Mutations in a minibinder against a bacterial MaoC-like domain-containing protein

Target, MaoC-like domain-containing protein: MSNGNVVAGTKIPCRVNRTLDVGDFSLLHSLTWFNMGVHSDSEYAKGTWFKERSLAAPIIFVIADGLVHHADTVSELLGKDGYSIYAYVGVDNVKITTPVLFGDTLRADAEVVDFRSTKNPKMNLLIYNNKTYNQRDDLVIEYTSTMLCLKND

Starting binder: GEAEEDLEEEFKDSKSLLKALSDFADEFREDIRNAKDEDERRRLREDFRYSFNDNAMFFIAFDEDTVLALRDFMDDVLREAR

All structures and binding effects described here were computed, and none was measured.

1. With phenylalanine 24 to tyrosine and alanine 69 to valine in place, the binder was predicted to outbind the starting design, and became the incumbent. Tyr24, in helix 2, kept an aromatic ring against target Trp49, while binder Phe62 gained contact with target Val94. Position 69 had no lasting target contact before or after, and neither mutation could be credited alone.

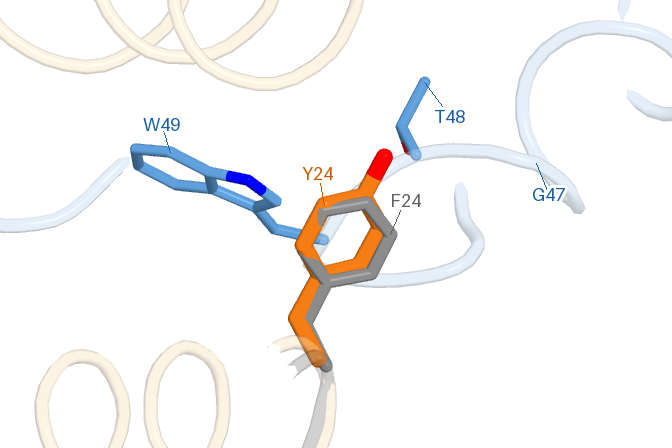
Phenylalanine 24 (gray) to tyrosine (orange), with target Gly47, Thr48 and Trp49 in blue. Throughout, dashed lines are the polar contacts of just the one model drawn; the text follows the consensus of the predictions, so the two can differ.

2. When phenylalanine 59 to aspartate and alanine 61 to proline were applied, modelled binding weakened. In helix 3, Phe59 had touched a broad target patch including Val38, Trp49, Phe50 and Pro99; Asp59 reached only His39. Pro61, lacking an amide hydrogen, lost alanine's backbone hydrogen bond with target Ile96. The binder shifted, and either loss could have contributed.

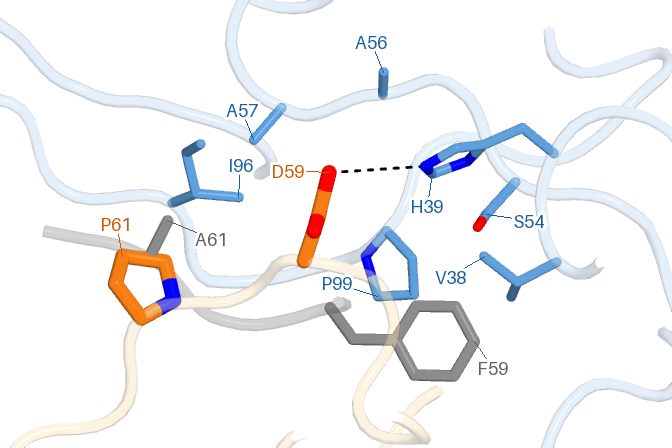
Phenylalanine 59 to aspartate and alanine 61 to proline, near target Val38, His39, Ile96 and Pro99.

3. Carrying aspartate 13 to glutamate and phenylalanine 52 to valine, the binder formed a weaker predicted interaction than the incumbent. Glu13 kept the backbone hydrogen bond to target Leu139, and Val52 still touched target Trp49. Binder Ala20 and Ala56 lost that tryptophan, however, suggesting looser packing around it.

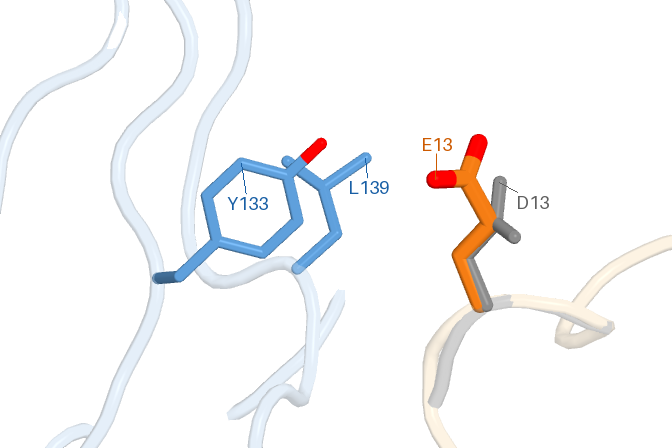
Aspartate 13 to glutamate, near target Tyr133 and Leu139.

4. With glutamate 10 to asparagine and leucine 21 to phenylalanine, the mutant was predicted to fall far below the incumbent. Glu10 had formed a salt bridge with target Lys95, and Leu21 had rested against target Trp49. The mutant could not be placed reliably, so crowding by the larger ring remained a conjecture.

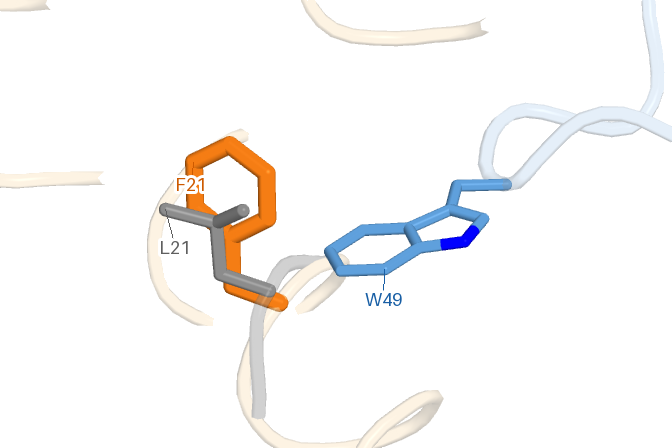
Leucine 21 to phenylalanine, beside target Trp49.

5. When glutamate 8 to arginine was applied, computed binding persisted essentially unchanged, and the incumbent stayed. Neither side chain engaged the target steadily from this helix 1 position, which probably explained why charge reversal was tolerated.

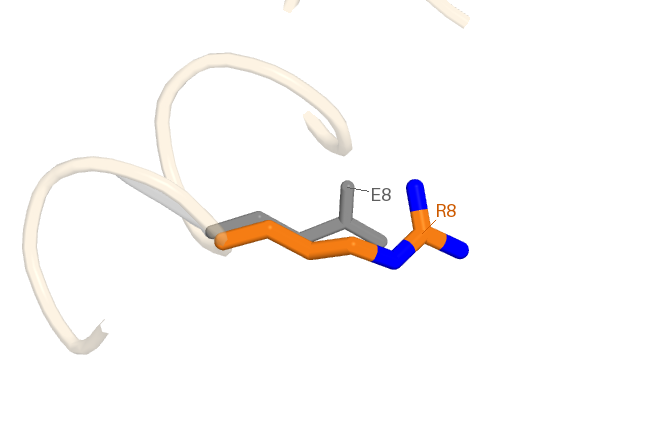
Glutamate 8 to arginine, with no target residue close enough to draw.

6. Carrying serine 16 to aspartate and tyrosine 24 to arginine, the binder had a far weaker predicted interaction, with no dependable binding geometry. Ser16, early in helix 2, had hydrogen-bonded to target Arg136 and Asp138. A carboxylate there may have repelled Asp138, while Arg24 removed an aromatic partner of target Trp49.

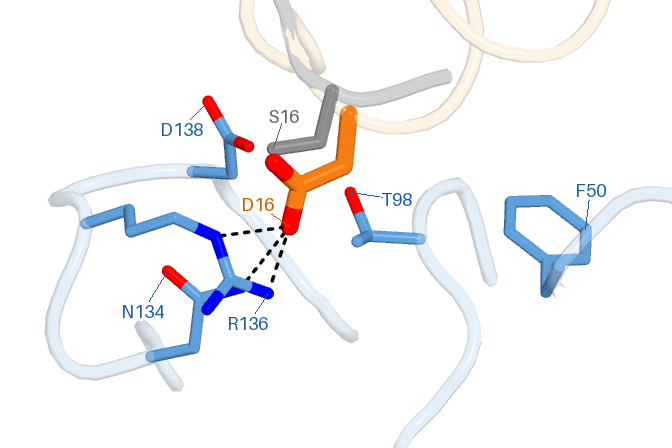
Serine 16 to aspartate, near target Phe50, Arg136 and Asp138.

7. With serine 16 to tyrosine alone, the binder was expected to underperform the incumbent. The ring lay against target Phe50, Leu101 and Arg136, and the backbone bond to Asp138 survived, but serine's side-chain hydrogen bonds disappeared. Added packing apparently could not replace a small, well-placed hydroxyl.

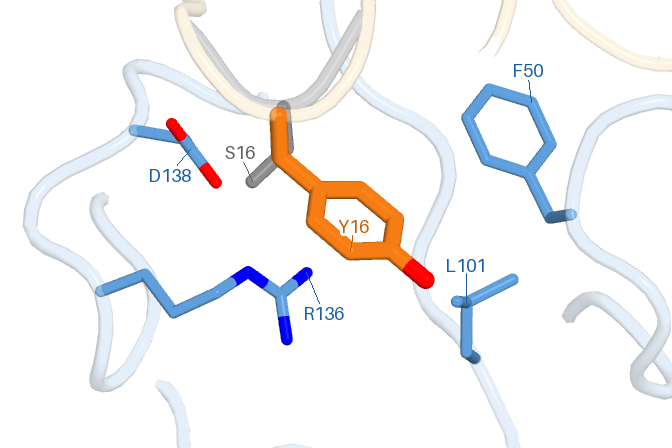
Serine 16 to tyrosine, near target Phe50, Leu101, Arg136 and Asp138.

8. When leucine 21 to asparagine was introduced, predicted binding weakened. Asn21 still touched target Trp49 and added a hydrogen bond to it, but binder Leu17 and Ala20 lost contact with the indole. This face of helix 2 seemed better served by continuous nonpolar packing.

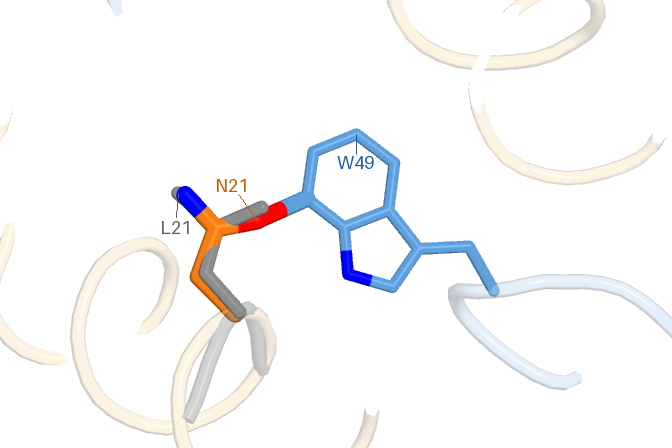
Leucine 21 to asparagine, beside target Trp49.

9. Carrying phenylalanine 59 to asparagine and isoleucine 60 to phenylalanine, the binder formed a stronger predicted interaction and became the incumbent. Asn59 gave up most of the old ring's packing but hydrogen-bonded to target Ser54. Phe60 covered target Ile96, Thr97 and Pro99, where isoleucine had touched only Thr97, and binder Tyr24 gained a hydrogen bond to the backbone of target Gly47. The new ring may have compensated for the lost one, a replacement that mutant 2 lacked, though the two mutations were never separated.

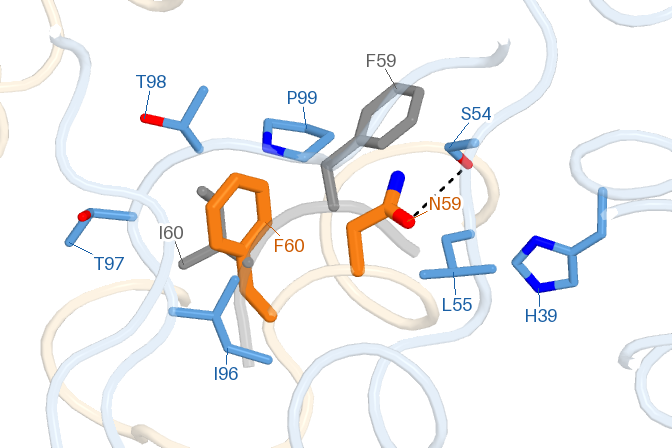
Phenylalanine 59 to asparagine and isoleucine 60 to phenylalanine, near target Ser54, Ile96, Thr97 and Pro99.

10. With serine 14 to glutamate and aspartate 54 to asparagine, the mutant was predicted to trail the incumbent badly, and its position was uncertain. In the binder's first loop, Ser14 had hydrogen-bonded to target Thr97, Thr98 and Leu139, while Asp54 in helix 3 had bonded to target Tyr44. Glutamate was perhaps too long for serine's niche, and asparagine a poorer acceptor than aspartate.

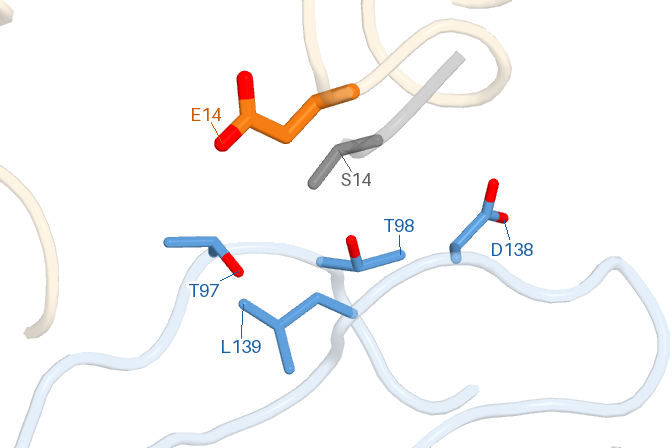
Serine 14 to glutamate, near target Thr97, Thr98, Asp138 and Leu139.

11. When leucine 21 to phenylalanine and aspartate 63 to glutamate were applied, computed binding weakened sharply, leaving no trustworthy complex. Leu21 had contacted target Trp49, and Asp63 target Lys95. The resemblance to mutant 4 cast suspicion on the bulk of Phe21, although it was never tried alone.

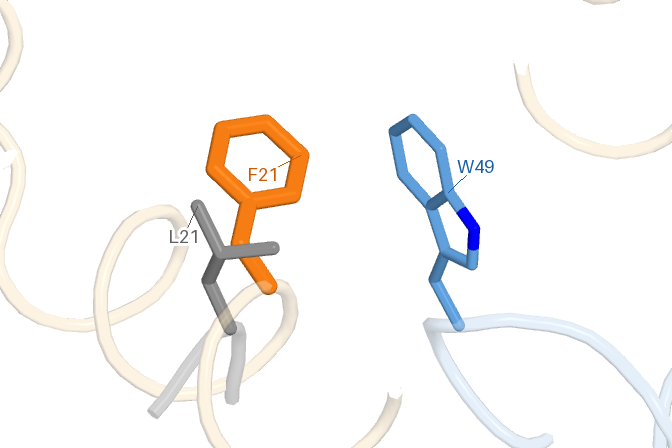
Leucine 21 to phenylalanine, next to target Trp49.

12. Carrying alanine 20 to lysine and phenylalanine 62 to methionine, the binder made a far weaker modelled interaction. Ala20 had sat against target Phe50, which Lys20 only grazed. Phe62 had covered target Ala57, Pro58, Val94 and Ile96, whereas Met62 found no lasting partner. Either loss of nonpolar packing could have been responsible.

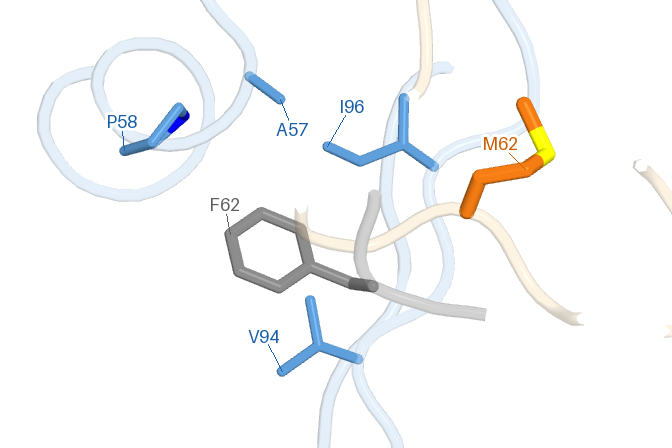
Phenylalanine 62 to methionine, near target Ala57, Pro58, Val94 and Ile96.

13. With serine 16 to alanine and glutamate 27 to histidine, the binder was predicted to underperform the incumbent by a wide margin. Lacking the hydroxyl, Ala16 merely brushed target Arg136 and Asp138, and His27 lost the salt bridge to target Lys51. Helix 2 thus appeared to lose polar anchors at both ends of its contact face.

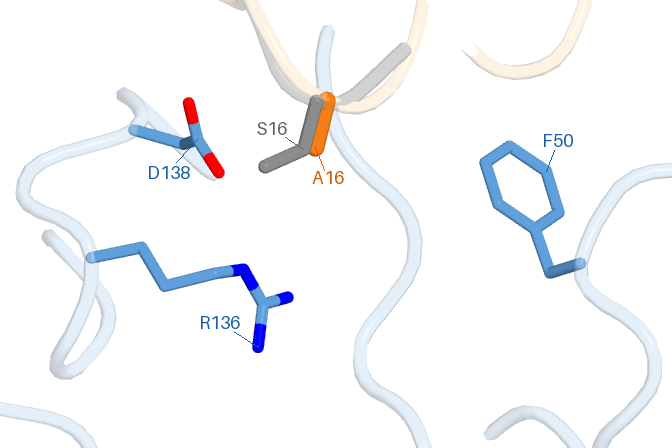
Serine 16 to alanine, near target Phe50, Arg136 and Asp138.

14. When aspartate 63 to glutamine was applied, predicted binding strengthened, and the mutant became the incumbent. This loop residue stayed against target Lys95, and now also touched Ile96 and hydrogen-bonded to its backbone. Glutamine's longer reach and donor amide plausibly explained the gain, which came despite binder Ser14 losing bonds to the target backbone.

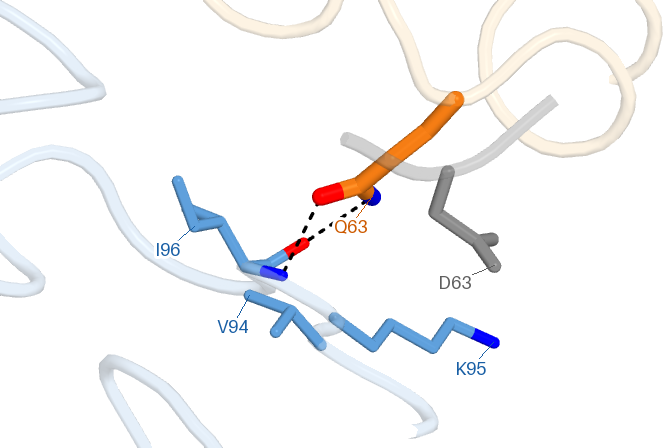
Aspartate 63 to glutamine, near target Val94, Lys95 and Ile96.

15. Carrying serine 16 to arginine and alanine 56 to aspartate, the binder formed a far weaker computed interaction and could not be positioned with confidence. Arginine replaced a hydrogen-bonding partner of target Arg136 with a bulky like charge, and aspartate put a charge where alanine had touched target Trp49. Both were plausible liabilities.

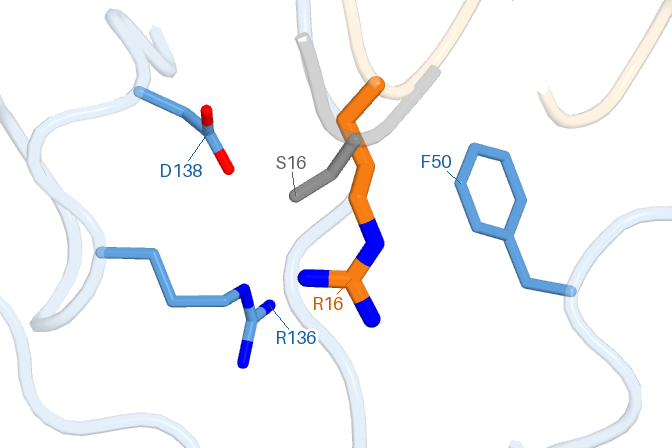
Serine 16 to arginine, near target Phe50, Arg136 and Asp138.

16. With glutamate 10 to arginine and phenylalanine 62 to tryptophan, the mutant was predicted to roughly match the incumbent, and was not kept. Arg10 turned the salt bridge with target Lys95 into a meeting of like charges, while Trp62 extended the ring's contact from target Ala57 to Pro58. The effects may have cancelled, or both may have been small.

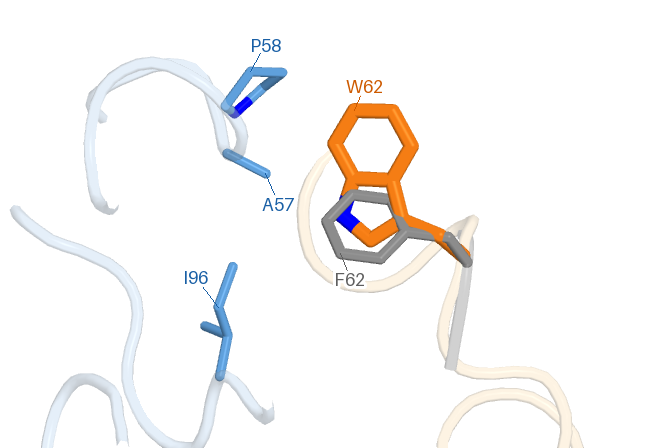
Phenylalanine 62 to tryptophan, near target Ala57, Pro58 and Ile96.

17. When serine 16 to asparagine and phenylalanine 52 to tyrosine were applied, modelled binding weakened greatly, and no reliable arrangement emerged. Asparagine, though polar, may not have fitted serine's place by target Arg136 and Asp138. The added hydroxyl of Tyr52 could also have disturbed packing around target Trp49.

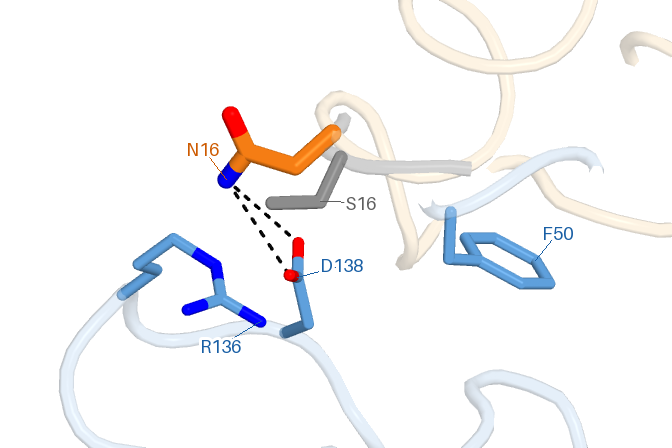
Serine 16 to asparagine, near target Phe50, Arg136 and Asp138.

18. Carrying serine 51 to isoleucine and phenylalanine 58 to alanine, the binder formed a stronger predicted interaction than the incumbent and replaced it. Ile51 met target Thr48, where serine had made no steady contact, and Ala58 still reached target Val38. Binder Asn55 and Asn59 gained hydrogen bonds to target Trp49 and Ser54, respectively, suggesting that the mutations together seated helix 3 better.

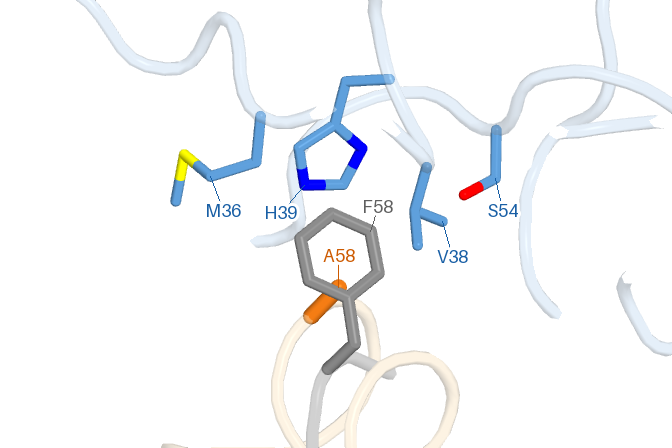
Phenylalanine 58 to alanine, near target Met36, Val38, His39 and Ser54.

The best design combined the mutations of mutants 1, 9, 14 and 18 and was predicted to bind far better than the start, with a confidently modelled interface.

Final binder: GEAEEDLEEEFKDSKSLLKALSDYADEFREDIRNAKDEDERRRLREDFRYIFNDNAMANFAFQEDTVLVLRDFMDDVLREAR

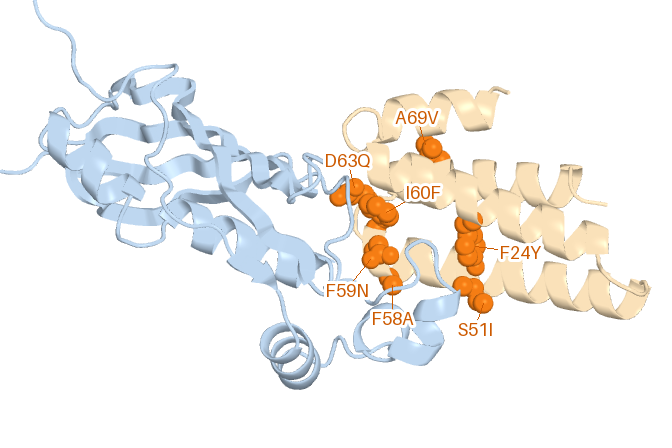
The final complex, with the target pale blue, the binder pale orange and side chains that differ from the start as orange spheres.

The predictions favored a largely nonpolar enclosure for target Trp49 and Phe50, including binder Leu17, Ala20, Leu21, Tyr24, Phe52 and Ala56. They favored serine at binder position 16, bonded to target Arg136 and Asp138, and glutamine at 63, reaching the backbone of target Ile96. In helix 3, polar Asn59 with aromatic Phe60, and branched Ile51 with small Ala58, were supported as pairs. The best design also kept Ser14, Glu27, Asp54 and a ring at 62.

The clearest things to avoid were a bulky ring at binder position 16 and a polar amide at 21. Paired mutations argued less directly against other replacements of Ser16, phenylalanine at 21, proline at 61, and charges at 14, 20, 24, 56 or 59.